The target is a PH domain-containing protein from Fusobacterium.

Target sequence: MSIPAELLNIVFVEELKATPPEIEKMLVNGERVIASFKSLRDIGAITNKRIIYFNKQGLIGKKIEAYSIPLRSIDMFSSENAGIIDFTTEFQLWTKVGVMKMSFPKKVDVHNIIRAFSEYIL

Starting nanobody sequence: QVQLQESGGGLVQAGGSLRLSCAASGNSISDLAVGWYRQAPGKEREFVAGIRLDEIKYADSVKGRFTISRDNAKNTVYLQMNSLKPEDTAVYYCAALDLLTNRKYWGQGTQVTVSS

The two are predicted to dock like this:
């Protein structure tokens, strides 16, 4: 099986100051949000347990509202400090079903993201 | 498919000004991160200025002299270049990143030549 199309290339355009309620409602005991973001049309977050991507445009008749990618399901990741146009940092995440790419605005503190991935993948 | 067309290059004397235009087609400029790069002969292509949503960035070498702006109605990004120096001589390229798809596009370039 391949990675769902919605997850292949995620471009976050802004870090959010507060976690969206849709994501807050999904959290479990002992889970905390490290950072939350929006893309042009969707929202997402990184927690100490998973990456959440809330897809507001799911169209499988019975909407898919959110994807959860457990951090422990990631075999490897890489990061690149310079994206096109010098606005983004790009991460590649190797999972058992494929590679997903996530771009974050350059002003996001990527050390926080790298630390979360490193702490919970290993 | 996004296409980018640069214009406004030419020959100008040191201390002069030029305005470059990057007209986009195929997608709204508001869904793009757009930047200007330049490449002098024998040198690597270098970042000059960029605009994404409301965020603007400049290379240190052009801060205070160059201004990037956007006109959504004309689907065009501009680079106003003031106080030009001979070292600004290069081919200037417009580049774009599609914020929905992560696809990348380059224009064909426009020559800027600054004479003393």
């Amino acid at each position: 099986m391949s990675i769902p199309a919605e997850l292949l290339n995620i471009v976050f355009v802004e870090e959010l100051k507060a976690t969206p309620p849709e994501i807050e409602k999904m959290l479990v005991n002992g889970e905390r949000v490290i950072a939350s973001f929006k893309s042009l049309r969707d929202i997402g977050a990184i927690t100490n347990k998973r990456i959440i991507y809330f897809n507001k445009q799911g169209l499988i008749g019975k909407k898919i509202e959110a994807y959860s990618i457990p951090l422990r399901s990631i075999d490897m990741f890489s990061s690149e400090n310079a994206g096109i146009i010098d606005f983004t940092t790009e991460f590649q995440l190797w999972t058992k079903v494929g590679v997903m790419k996530m771009s974050f605005p350059k002003k996001v503190d990527v050390h926080n993201i790298i630390r979360a991935f490193s702490e919970y993948i290993l | 498919q996004v296409q980018l067309q640069e214009s406004g290059g030419g020959l100008v004397q040191a201390g002069g000004s030029l305005r470059l235009s990057c007209a986009a087609s195929g997608n709204s400029i508001s869904d793009l991160a757009v930047g200007w790069y330049r490449q002098a002969p024998g040198k690597e292509r270098e970042f000059v200025a960029g605009i994404r949503l409301d965020e603007i960035k400049y290379a240190d070498s052009v801060k205070g002299r160059f201004t990037i702006s956007r006109d959504n109605a004309k689907n065009t990004v501009y680079l106003q270049m003031n106080s030009l120096k001979p070292e600004d001589t290069a081919v200037y390229y417009c580049a774009a990143l599609d914020l929905l798809t992560n696809r990348k596009y380059w224009g064909q370039g426009t020559q800027v030549t600054v004479s003393s």

Nothing here is measured in an assay: every structure and every effect on binding is a computed prediction.

The binder's K104, in CDR3, rests against target I84. Would K104V count as an affinity-maturing mutation?

No, it is predicted to erode affinity, so the starting design remains the incumbent, the best design so far. The mutant cannot be placed on the target with confidence. Perhaps valine is too short to replace the long hydrocarbon stem of lysine.

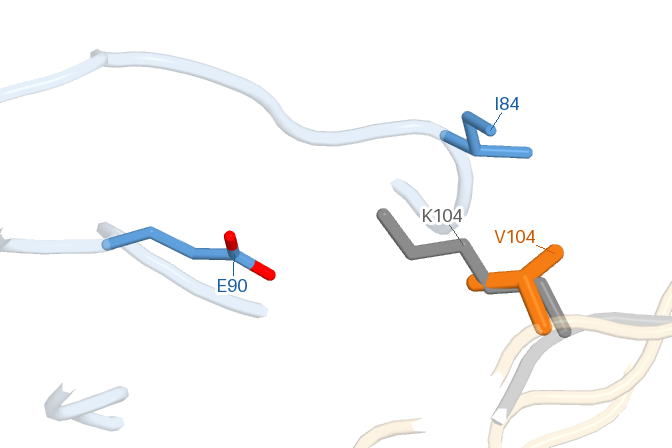
K104V is shown near target I84 and E90, with the old side chain gray, the new one orange and target residues blue. The close-ups each come from a single predicted structure, whose polar contacts are dashed; the discussion ignores those that don't recur across predictions.

In CDR3, the binder's L99 lies against target V13 and L40. Should L99F go into an affinity-maturation round?

No; it is expected to undermine binding. No reliable bound structure emerges, but a rigid aromatic ring may fit poorly where leucine meets these aliphatic side chains.

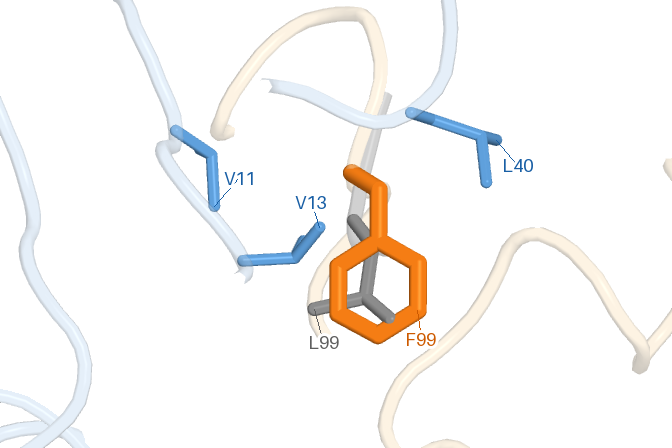
L99F is shown with target V11, V13 and L40.

The binder's V34, in CDR1, only grazes target I85 and F87. Is the V34W mutant predicted to bind more tightly or more loosely than the incumbent?

More loosely, in the prediction. Its position on the target is uncertain; tryptophan may simply need more room than this site offers.

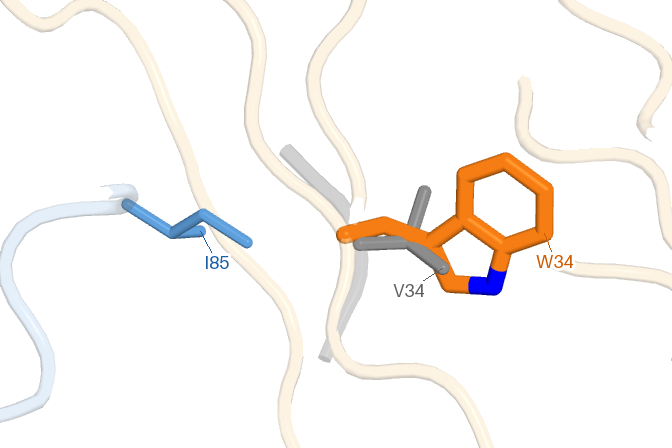
V34W is shown with target I85.

The binder's T101, in CDR3, makes marginal contact with target N9. Which better describes T101L: a stronger predicted binder than the incumbent, or a weaker one?

A weaker one, as computed. The modelled complex is too uncertain to show new contacts, and the faint original contact does not explain the loss.

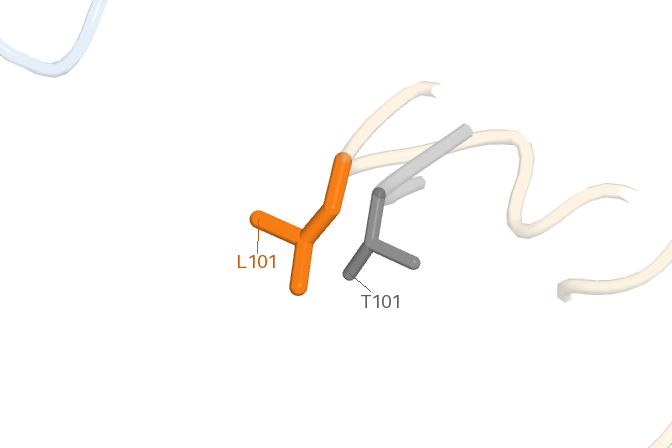
T101L is shown with no target residue close enough to be drawn.

In CDR2, the binder's E55 leans on target F87. Would E55S be considered an affinity-maturing mutation?

No, predicted affinity falls. There is no trustworthy arrangement to inspect, though serine plausibly lacks the reach to touch the target from here.

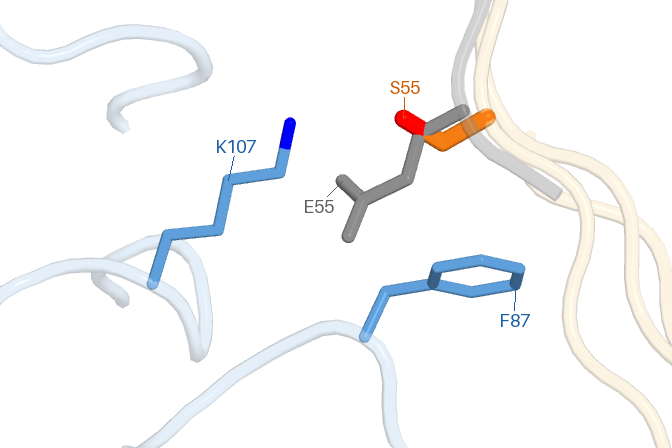
E55S is shown with target F87 and K107.

The binder's L99 still sits against target V13 and L40. Should L99M go into the maturation round?

It is optional; modelled binding seems unaffected, and the incumbent keeps leucine. Methionine holds the same contacts and also reaches target V11. A flexible hydrophobic chain can probably adapt to this patch where phenylalanine cannot, although the added contact brings no clear benefit.

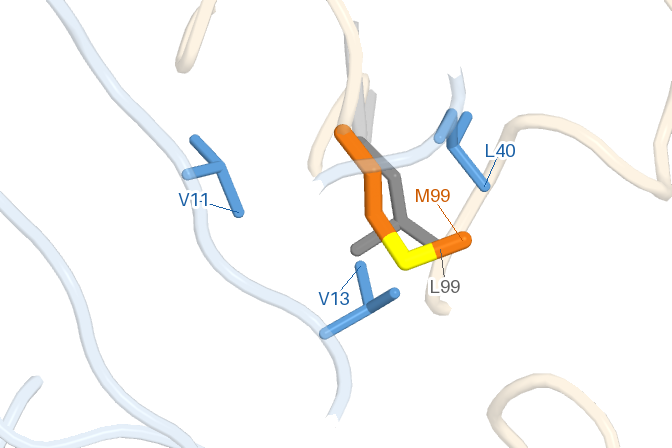
L99M is shown with target V11, V13 and L40.

The binder's R52, in CDR2, hydrogen-bonds to the backbone of target V13 and presses on target F87. Is R52M expected to tighten or loosen binding relative to the incumbent?

It is predicted to tighten it, and this mutant becomes the incumbent. Methionine keeps the F87 contact and gives up the hydrogen bond. Partly burying a charged arginine means stripping water from it, a cost that this bond may not repay and that a nonpolar side chain avoids.

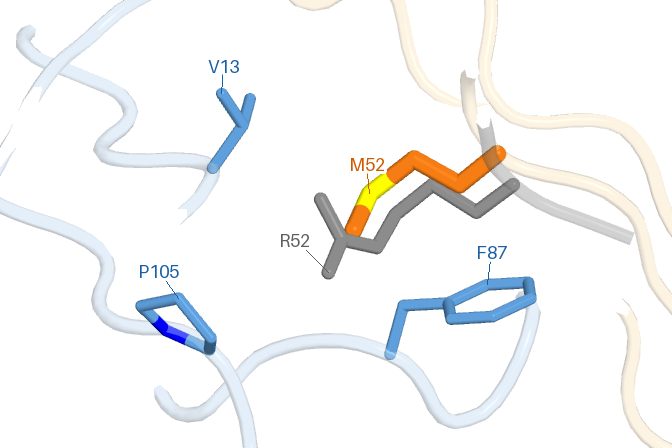
R52M is shown with target V13, F87 and P105.

In the incumbent, N102 of CDR3 touches target N9 and V11 and hydrogen-bonds to target E90. Does N102W make a stronger predicted binder or a weaker one?

A far weaker one, by the calculation, with no dependable bound arrangement. Asparagine's small amide seems suited to this partly polar stretch of the target's strands. Tryptophan probably crowds the site and forfeits the bond to E90.

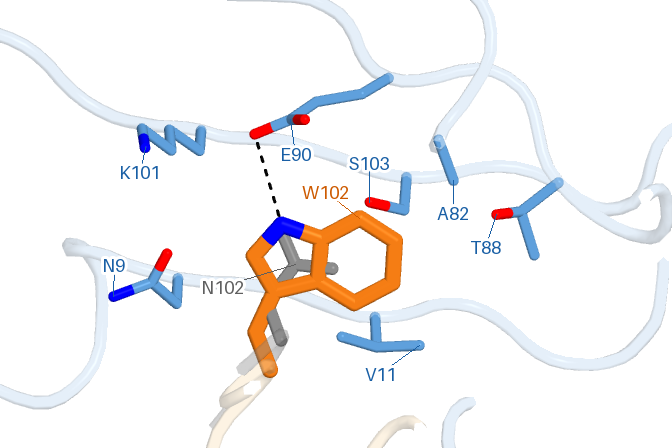
N102W is shown with target N9, V11, A82, T88, E90, K101 and S103.

The binder's K57, in CDR2, hydrogen-bonds to the backbone of target D86 and lies along target F87. Would K57R mature affinity?

No, predicted affinity stays flat, and lysine is retained. Arginine preserves those interactions and adds a salt bridge with D86. Water competes for charged groups, which may be why the new pairing yields no net gain.

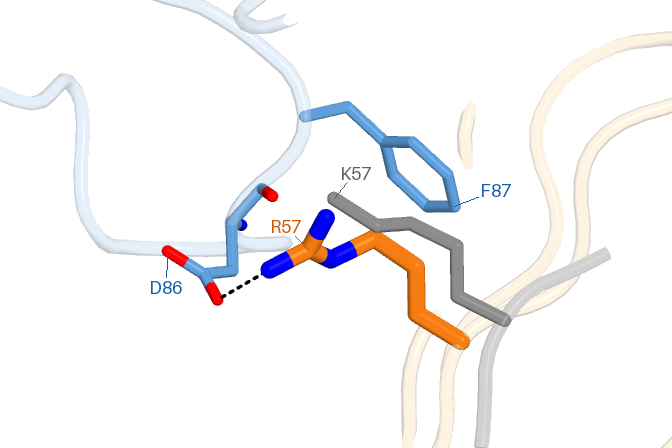
K57R is shown with target D86 and F87.

In CDR1, the binder's A33 just brushes target I85 and F87. Does A33S belong in the maturation round?

It is optional; computed binding is about the same, so alanine stays. Serine makes fuller contact with I85, but a polar hydroxyl presumably gains little from a hydrocarbon neighbour.

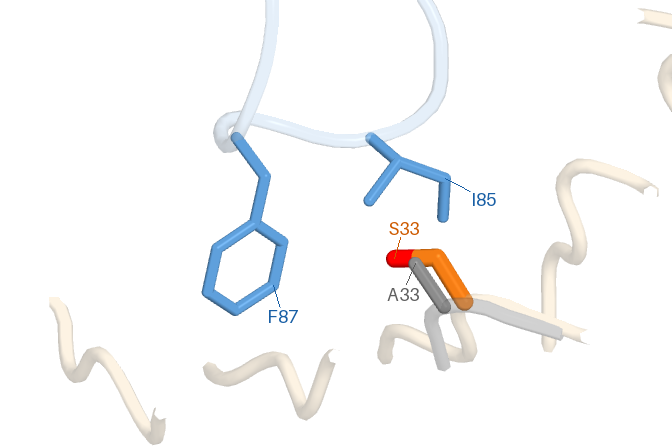
A33S is shown with target I85 and F87.

The incumbent's L99 contacts target V13 and L40. Is the L99I mutant predicted to bind more tightly or more loosely?

More loosely, as modelled. Isoleucine keeps L40 but loses V13. Elsewhere, binder Y37 gains a hydrogen bond to the backbone of target D86, while binder D31 parts from target L40 and binder N102 loses its bond to target E90. Branching next to the backbone may shift the loop. Since methionine is tolerated and phenylalanine is not, shape seems to matter here as well as hydrophobicity.

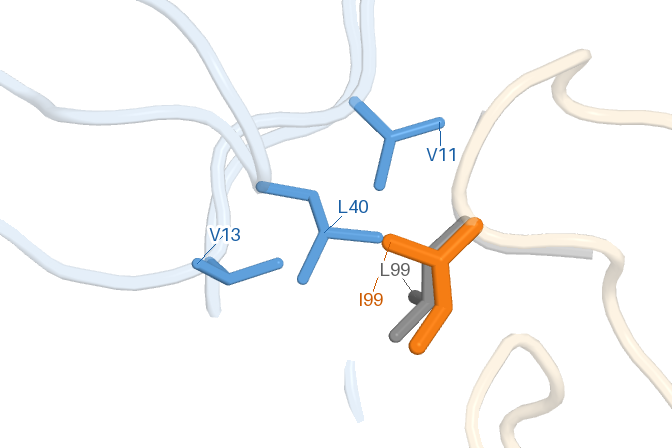
L99I is shown with target V11, V13 and L40.

The binder's E55 still rests on target F87. Would E55W count as an affinity-maturing mutation?

Yes, it is predicted to mature affinity, and it joins R52M in the incumbent. Tryptophan keeps the F87 contact and extends to target K107. Its broad ring can plausibly lie against the hydrocarbon part of that lysine. Together with the earlier loss for serine, this suggests that reach and surface area help, and that removing the charge is not enough.

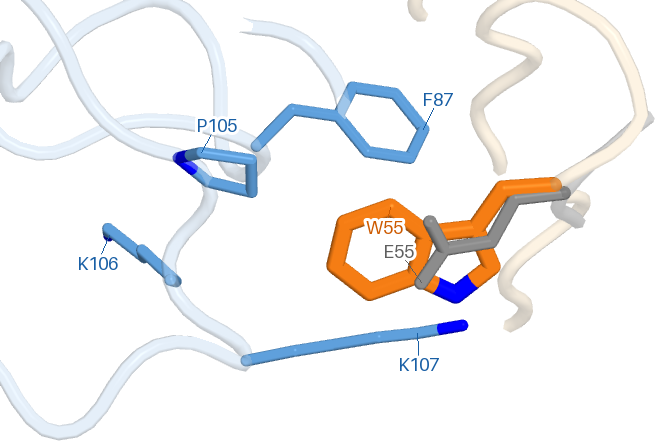
E55W is shown with target F87, P105, K106 and K107.

The binder's G50, in CDR2, scarcely reaches target F87. Should G50S go into the maturation round?

It is optional; predicted binding hardly moves, and the incumbent stands. Serine meets target F87, as do binder A33 and L97, and binder M52 reaches target P105. Meanwhile, binder F47, L53 and W55 lose contact with target D86, L40 and F87, respectively. These gains and losses may roughly cancel.

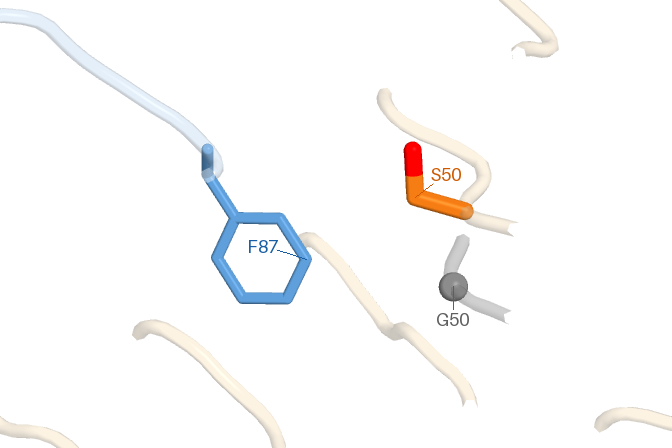
G50S is shown with target F87.

With binder G50 still only skimming target F87, which better describes G50L: a stronger predicted binder than the incumbent, or a weaker one?

A stronger one, as computed, and G50L is carried forward with R52M and E55W. Leucine settles against target F87, joined by binder A33 and Y37. Binder M52 trades F87 for target P105, binder W55 also leaves F87, and binder F47 loses target D86. Leucine likely fills the space left by glycine, giving the target's aromatic ring a better hydrophobic seat.

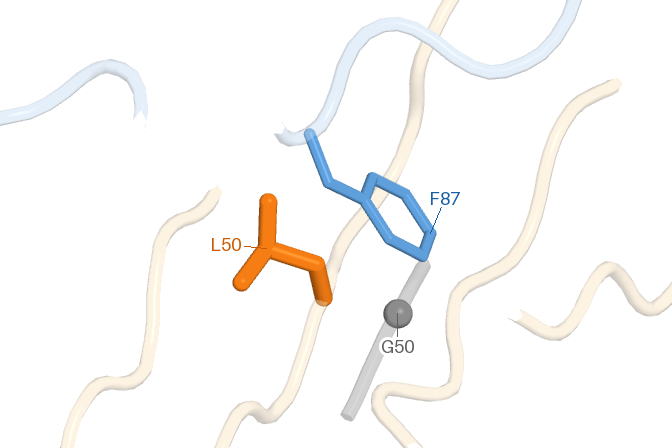
G50L is shown with target F87.

In the incumbent, D31 of CDR1 touches target L40 and forms a salt bridge with target R41. Would D31S be considered affinity-maturing?

No, modelled affinity stays level, and aspartate remains. Serine loses the salt bridge and retains only a glancing contact with L40. The charge pair therefore seems to contribute little, echoing the salt bridge added by K57R.

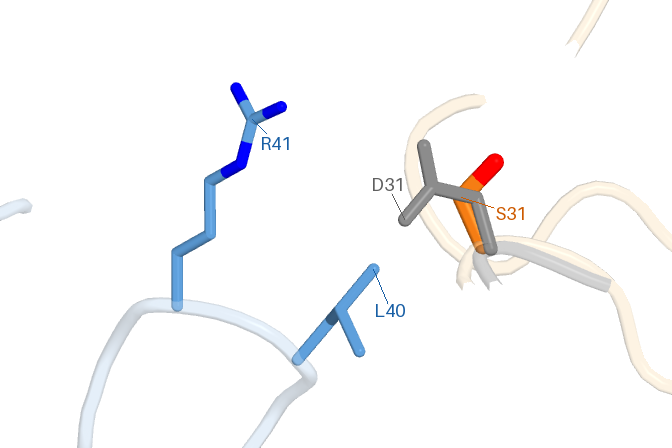
D31S is shown with target L40 and R41.

The binder's Y105, in CDR3, has only the faintest contact with target I85. Should Y105F be included in the maturation round?

It is optional; binding is predicted to be unaffected, and tyrosine stays. Phenylalanine is similarly peripheral to I85, suggesting that the hydroxyl has little to do at the interface.

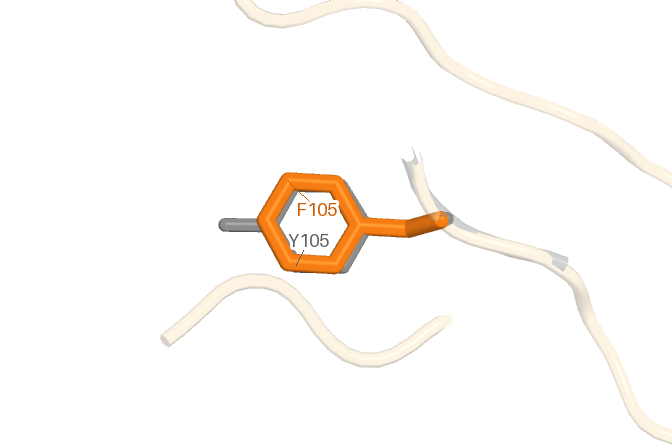
Y105F is shown with no target residue near enough to be drawn.

The incumbent's L50 sits against target F87. Is the L50T mutant expected to bind more tightly or more loosely?

Far more loosely, according to the prediction, so leucine is kept. Threonine still touches F87, and binder M52 returns to that ring, but binder Y37 loses contact with it. As with serine, merely touching F87 seems insufficient: a short, polar side chain probably cannot reproduce leucine's hydrophobic fit.

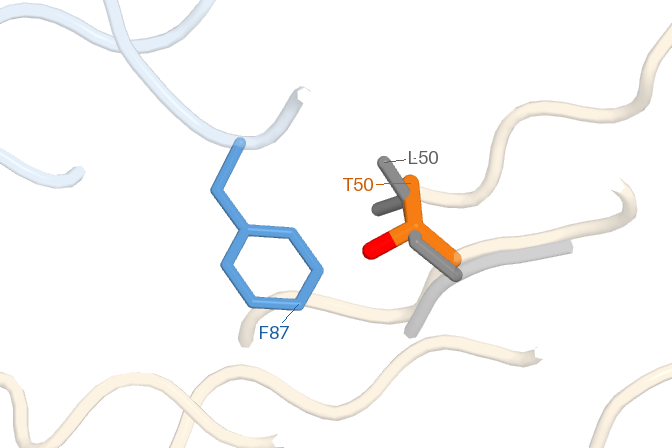
L50T is shown with target F87.

The best design overall carries R52M, E55W and G50L. It is predicted to bind far better than the starting nanobody, with moderate confidence in its modelled interface.

Final sequence: QVQLQESGGGLVQAGGSLRLSCAASGNSISDLAVGWYRQAPGKEREFVALIMLDWIKYADSVKGRFTISRDNAKNTVYLQMNSLKPEDTAVYYCAALDLLTNRKYWGQGTQVTVSS

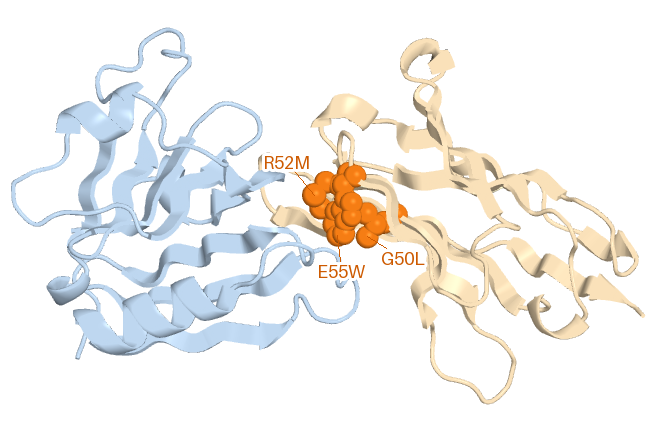
The whole final complex is shown with the target pale blue, the binder pale orange and the side chains changed by G50L, R52M and E55W as orange spheres.

The predictions favor a binder that surrounds the target's I84–F87 loop with hydrophobic side chains. Target F87 is held by binder A33, Y37, L50 and L97, with leucine preferred at position 50. Binder Y37 also hydrogen-bonds to target D86, while binder A95, K104 and W106 cover target I85, and W106 reaches target I84. Nearby, the predictions favor methionine over arginine at binder position 52, against target P105, and a large aromatic residue at position 55, spanning target P105, K106 and K107.

Along the target's V13, L40 and R41, contact comes largely from binder L53, L99 and L100, with leucine or methionine suiting position 99. Binder position 102 is best left as a small polar asparagine, which hydrogen-bonds to target N9 and E90.

On the binder, the predictions argue against tryptophan at 34 or 102, phenylalanine or isoleucine at 99, threonine at 50, serine at 55, leucine at 101 and valine at 104. Gaining a salt bridge to target D86 or losing one to target R41 changes little; the predicted gains come from hydrophobic side chains that fit in CDR2.